Student: How can a nanobody grip a surface that mixes acidic side chains, which favor water, with hydrophobic ones, which favor burial? That is the problem at this site on a FeS assembly SUF system protein from Bacteroidota.

The target sequence is: MDENNPNQNTNTVSENYPVTEDRVIDAIRMVYDPELPVNVYDLGLIYEINITPPDEVHIVMTLTTPNCPSALTLPGEVETMVCSLPEVGKCTLEVTFDPPYTMDMMTDAAKLEMGLMY

The starting nanobody is: QVQLVESGGGSVQAGGSLRLSCAASGSLPSNAAMGWFRQAPGKEREGVAALSRVLGRTYYADSVKGRFTVSLDNAKNTVYLQMNSLKPEDTALYYCAATSPPSVSWRGLESYAYWGQGTQVTVSA

Backbone model:
């Protein structure tokens, strides 16, 4: 990106910095597990979103199982979706299996949709 | 249903210490975070410290780093906030809060579904 971007000066740490958690979460919700009717955010696969102002994002995520065929593609899809946001200048993604994923990590809405709670 | 009860507030001279406790009743999901917020008169509620139960990581506002420590007693479902080197600027009503899953952000008020009633901390100059 050109260092002469006229609309990007300096950012102080504030609630109005250019990249927001809500915006990043919305992007992640566009990525679906190929075998479940639940996006990866609501499935509980995102362990952490770290934003470093003004425009850096680091994501920590897991997978339902390391041996799933989607294990080769889902992290790349999440990273691509977040990095494609116009307000994000740098994004990185970390995959961990510690702790291992468990189904109770889903949002309540996802659990209800999948018949896992009443 | 989760209920949160804070205790340990009080008055202290600058440089003193207090330990806040927050006992949770009910079952929190394993990926729920617990945290502390505060609100001084005329100011907005702000995040102070939090503990991610998923990653086992702790988070602190810059204004309290090195002075405050959050910890968890899993056996008692109780989170603590140890406050050292207290300043008059730390005077506020302190709230315990817990997230509804998934718990990806420690600072966002909207992520916290369960709130305690608050405990007052007053630090005299």
């Amino acid at each position: 990106m050109d260092e002469n971007n006229p609309n990007q000066n300096t950012n102080t740490v504030s609630e109005n910095y250019p990249v927001t958690e809500d915006r990043v979460i919305d992007a992640i919700r566009m990525v679906y597990d190929p075998e479940l009717p639940v996006n990866v955010y609501d499935l509980g696969l995102i362990y952490e979103i770290n934003i470093t102002p003004p425009d850096e994002v680091h994501i920590v995520m897991t997978l339902t199982t390391p041996n799933c065929p989607s294990a080769l593609t889902l992290p790349g899809e999440v990273e691509t979706m977040v990095c494609s946001l116009p307000e994000v200048g740098k994004c990185t993604l970390e995959v961990t299996f510690d702790p291992p994923y468990t189904m109770d990590m889903m949002t309540d809405a996802a659990k209800l949709e999948m018949g896992l709670m009443y | 249903q989760v209920q949160l009860v804070e205790s340990g507030g009080g008055s202290v001279q600058a440089g003193g210490s207090l330990r806040l406790s927050c006992a949770a009743s009910g079952s929190l999901p394993s990926n729920a975070a617990m945290g502390w917020f505060r609100q001084a008169p005329g100011k907005e509620r702000e995040g102070v410290a939090a503990l991610s139960r998923v990653l086992g990581r702790t988070y602190y506002a810059d204004s309290v780093k090195g002075r405050f420590t959050v910890s968890l007693d899993n056996a008692k479902n109780t989170v603590y906030l140890q406050m050292n080197s207290l300043k008059p600027e730390d005077t506020a009503l302190y709230y315990c809060a817990a997230t509804s899953p998934p718990s990806v952000s420690w600072r966002g008020l909207e992520s916290y579904a369960y709130w305690g009633q608050g405990t007052q901390v007053t630090v005299s100059a």

Tutor: We can compare each nanobody mutant with the running best, numbering each chain sequentially rather than by an antibody scheme. All structures and outcomes here are computed predictions, not measurements.

Student: What does Pro102→Ala in CDR3 do?

Tutor: The modelled interface holds about level, so the running best stays. The proline rests against target Tyr41 and Thr107, whereas alanine only grazes target Ile46 and Tyr47. Binder Pro101 takes over the old contacts, which may compensate.

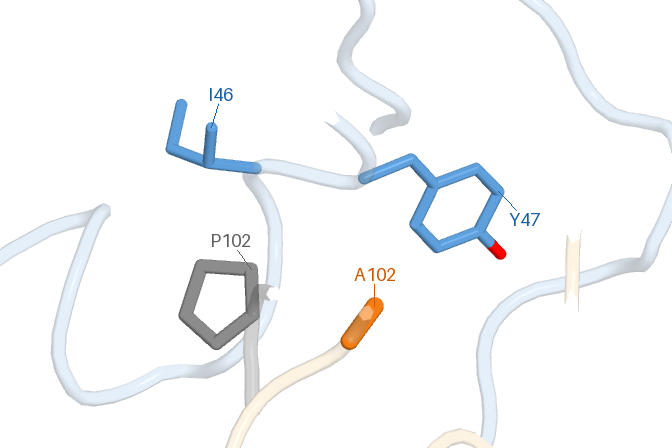
Pro102→Ala near target Ile46 and Tyr47, with the old side chain gray, the new one orange and target residues blue. Only one of the repeated predictions is pictured each time, with dashes for its possible hydrogen bonds; the text goes by what most predictions agree on, which may be fewer bonds.

Student: And its neighbor, Pro101→Thr?

Tutor: The modelled interface improves greatly, and this becomes the running best. Both side chains only brush the target. Elsewhere, binder Val104 trades packing against target Ile49 for a backbone hydrogen bond with it, and binder Arg107 meets target Pro53, while CDR1 loses hydrogen bonds to target Asp104 and Met105. Removing proline's rigid ring may let CDR3 align better with the target strand.

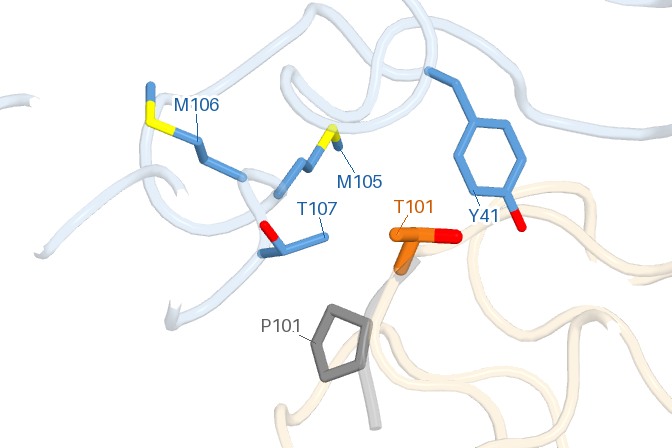
Pro101→Thr with target Tyr41, Met105, Met106 and Thr107.

Student: What about Val104→Arg in CDR3?

Tutor: It underperforms badly in silico. Valine makes backbone hydrogen bonds with target Tyr47 and Ile49 and lies against target Glu48. The arginine mutant cannot be placed reliably, so its contacts are unknown. Valine branches at its beta carbon, which favors an extended backbone and plausibly supports this pairing.

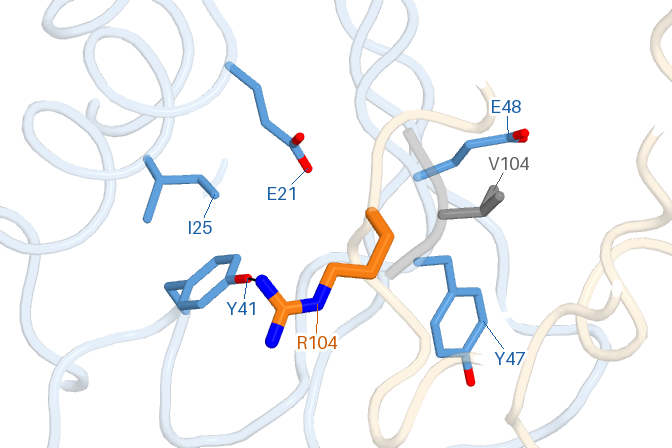
Val104→Arg with target Glu21, Tyr41, Tyr47 and Glu48.

Student: And the uncharged Val104→Gln?

Tutor: The modelled interface deteriorates sharply, again without a trustworthy pose. Charge alone therefore seems not to explain losing valine's pairing with the target strand; shape or hydrophobicity may matter.

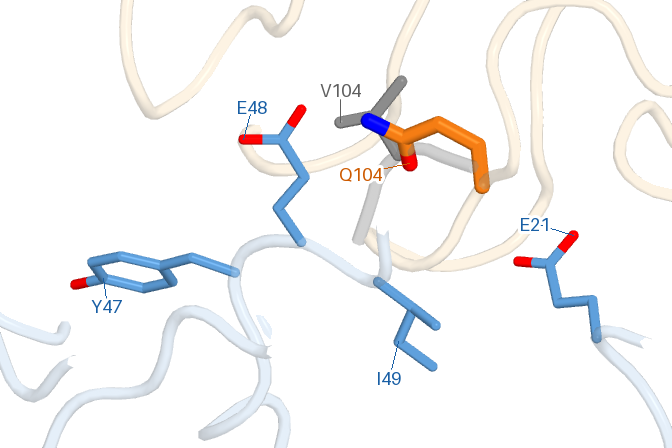
Val104→Gln with target Glu21, Tyr47, Glu48 and Ile49.

Student: How does Arg107→Ser, further along CDR3, fare?

Tutor: It underperforms in silico. Arginine hydrogen-bonds to the backbone of target Ile51 and lies against both that residue and target Pro53. Serine keeps only the packing with Ile51, probably because it lacks the reach.

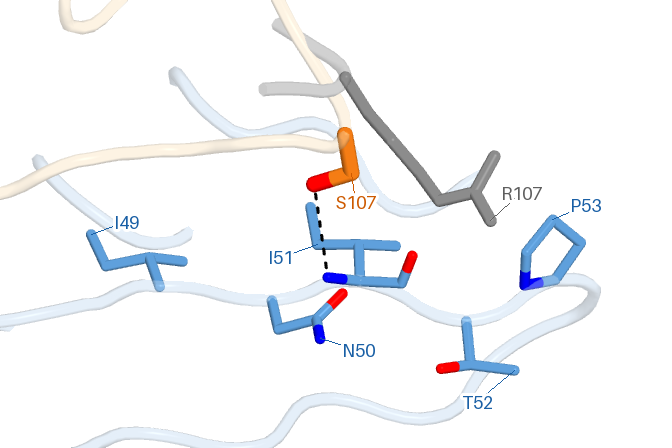
Arg107→Ser with target Asn50, Ile51 and Pro53.

Student: What happens with Arg57→Pro in CDR2?

Tutor: There is a large deterioration in the modelled interface. Arginine forms a salt bridge with target Glu48, and the mutant has no dependable pose. Proline both removes the charge and constrains the backbone, and either could be responsible.

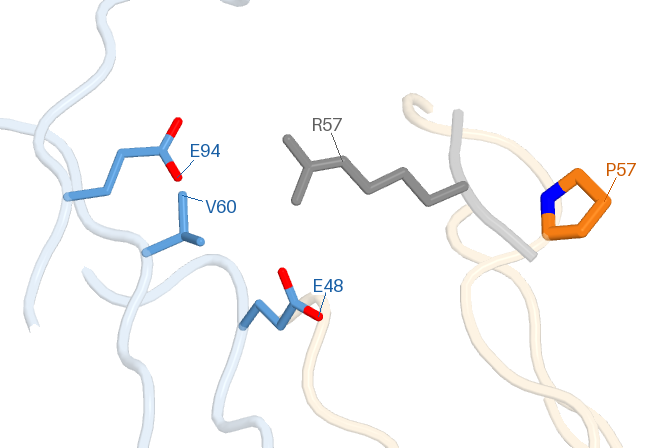
Arg57→Pro, overlaid on the earlier pose, with target Glu48, Val60 and Glu94.

Student: And Ser100→Pro in CDR3?

Tutor: It roughly ties in silico and is not kept. Serine skims target Thr107, and proline adds only faint contact with target Met105 and Met106. Binder Ser103 gains packing against target Tyr41, without evident benefit.

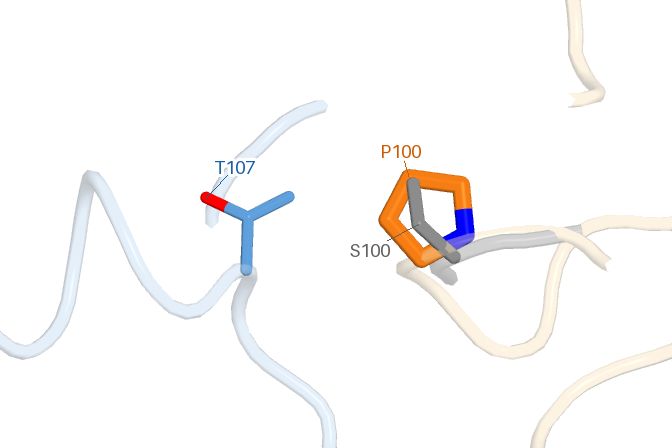
Ser100→Pro beside target Thr107.

Student: What does Ser103→Val do in that loop?

Tutor: It outperforms the running best in silico and is carried forward with Thr101. Serine contacts target Ile46 and pairs with its backbone; valine instead sits against target Glu21 and Ile49. Its nonpolar branches may suit the isoleucine's hydrocarbon surface.

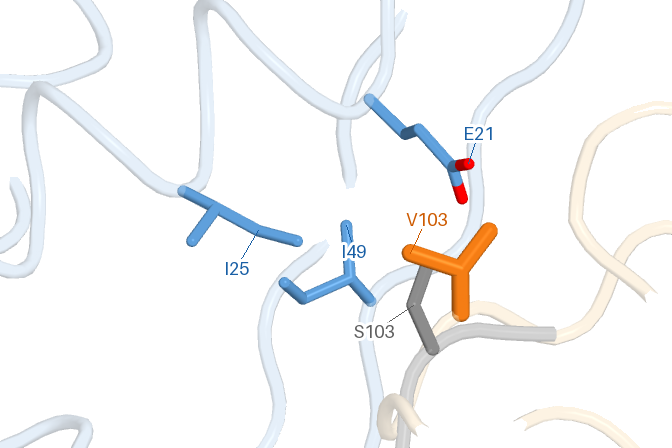
Ser103→Val with target Glu21, Ile25 and Ile49.

Student: How about Ser111→Gly, also in CDR3?

Tutor: The modelled interface deteriorates severely. Serine hydrogen-bonds to target Glu21, while glycine merely grazes target Tyr41. Binder Ser105, Trp106 and Gly108 gain contacts with that glutamate, but these apparently cannot offset the missing hydroxyl or a floppier loop.

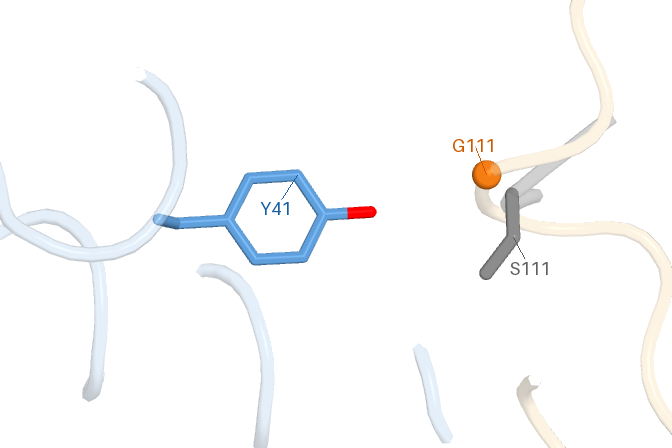
Ser111→Gly beside target Tyr41.

Student: And Val103→Thr?

Tutor: This mutant underperforms in silico. Where valine contacts target Glu21 and Ile49, threonine meets target Tyr41, Ile46, Glu48 and Ile49 and hydrogen-bonds to the Ile46 backbone. The contacts do not explain the decline, though partly burying a hydroxyl in place of a methyl may carry a cost.

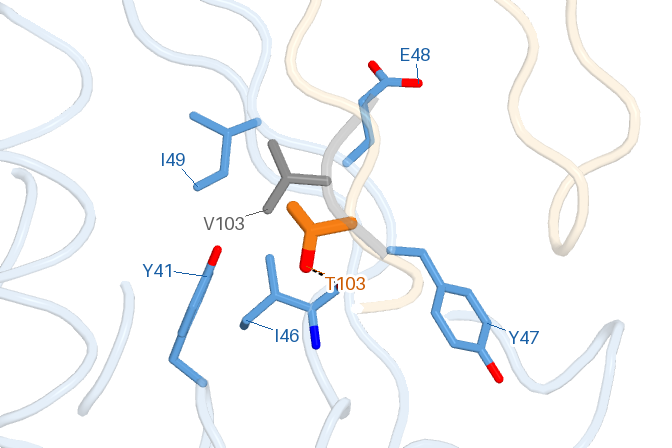
Val103→Thr with target Tyr41, Ile46, Glu48 and Ile49.

Student: What comes of Ser100→Glu?

Tutor: The modelled interface improves, so Glu100 joins Thr101 and Val103 in the running best. Serine has no consistent contact here. Glutamate reaches target Thr107 and hydrogen-bonds to the backbone of target Asp108, which seemingly outweighs the repulsion from that aspartate's nearby charge.

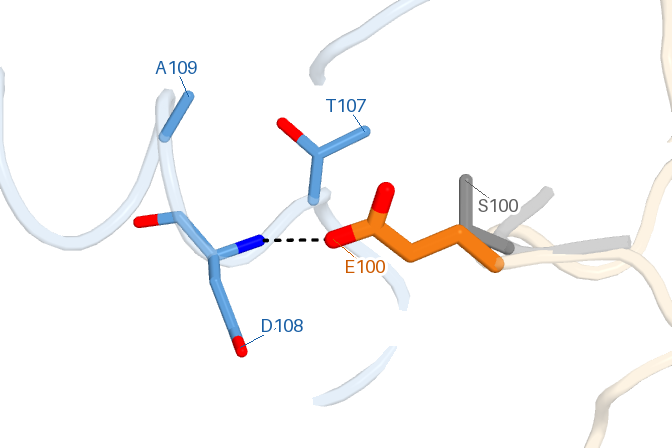
Ser100→Glu with target Thr107, Asp108 and Ala109.

Student: How does Val104→Leu compare?

Tutor: In silico, it underperforms by a wide margin. Leucine keeps the backbone bond to target Ile49 but loses the one to target Tyr47 and the packing against target Glu48. Binder Val103 loses a backbone bond that it now makes to target Ile46, and binder Arg107 loses its bond to target Ile51 and contact with target Pro53. Arginine, glutamine and leucine are all longer than valine and lack beta branching, suggesting that hydrophobicity is not enough without the shape.

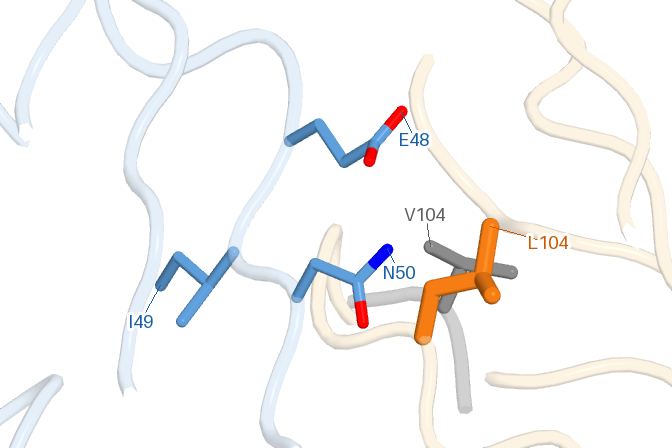
Val104→Leu with target Glu48, Ile49 and Asn50.

Student: What about Val54→Phe in CDR2?

Tutor: The modelled interface deteriorates greatly. Phenylalanine retains valine's contacts with target Tyr47 and Pro99 and adds target Met105. However, binder Pro102 loses contact with target Gly44, and binder Val103 loses its backbone bond to target Ile46. The bulky ring may push CDR3 out of position.

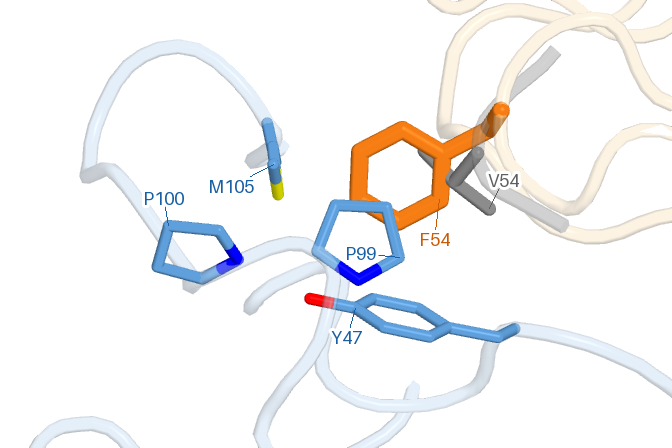
Val54→Phe with target Tyr47, Pro99 and Met105.

Student: And Leu109→Tyr in CDR3?

Tutor: The prediction is essentially unchanged, so leucine stays. Leucine hardly reaches target Glu21, whereas tyrosine bonds to it through its backbone, and binder Ser111 gains a bond to it too. The ring itself appears to add little.

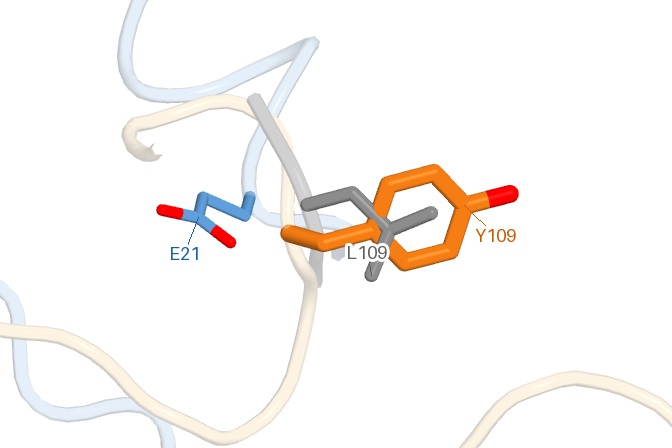
Leu109→Tyr beside target Glu21.

Student: What does Ser111→Tyr do?

Tutor: It heavily underperforms the running best in silico. Serine now hydrogen-bonds to target Tyr41. The new tyrosine instead bonds to the backbone of target Val19 and leans on target Glu21 and Ile51, while binder Glu100 loses its hold on target Thr107 and Asp108. Together with the glycine mutant, this suggests a position suited to a small hydrogen-bonding side chain.

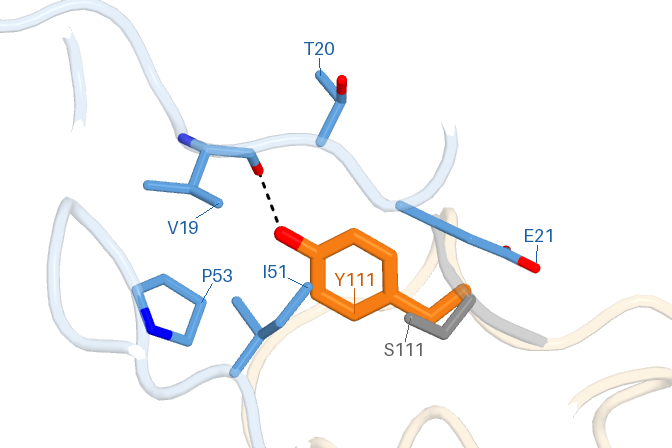
Ser111→Tyr with target Val19, Glu21 and Ile51.

Student: Which design is best overall?

Tutor: The one combining Pro101→Thr, Ser103→Val and Ser100→Glu. It far outperforms the starting nanobody in silico, and its interface is confidently predicted.

Its sequence is: QVQLVESGGGSVQAGGSLRLSCAASGSLPSNAAMGWFRQAPGKEREGVAALSRVLGRTYYADSVKGRFTVSLDNAKNTVYLQMNSLKPEDTALYYCAATETPVVSWRGLESYAYWGQGTQVTVSA

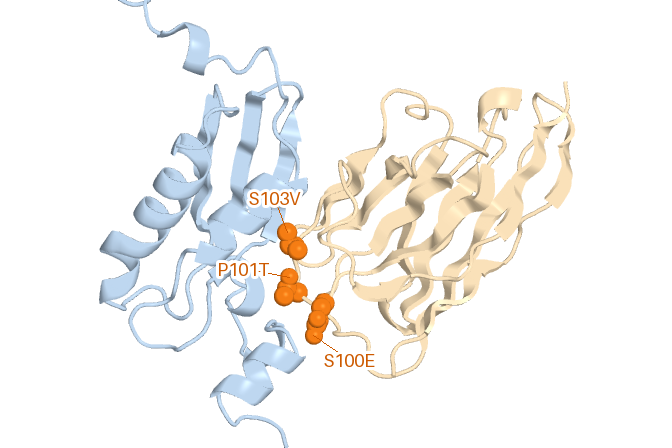
The final complex, with the target pale blue, the binder pale orange and the side chains that differ from the start as orange spheres.

Student: So what does this target want from a binder?

Tutor: The predictions favor a CDR3 that pairs its backbone with target Ile46, Tyr47 and Ile49, using valines at binder positions 103 and 104, with threonine rather than proline at 101. Around that core, they favor long polar side chains that reach target backbone, binder Glu100 and Arg107, and a small hydroxyl at binder Ser111. In CDR2, binder Val54 and Leu55 supply aliphatic packing against target Tyr47, and binder Tyr59 hydrogen-bonds to target Glu48.

In the binder, the predictions disfavor longer side chains at 104, threonine at 103, serine at 107, phenylalanine at 54, and glycine or tyrosine at 111. They also disfavor proline at 57, although the Arg57 salt bridge is not among the final contacts. Extra contacts seem a poor trade when they disturb the backbone pairing.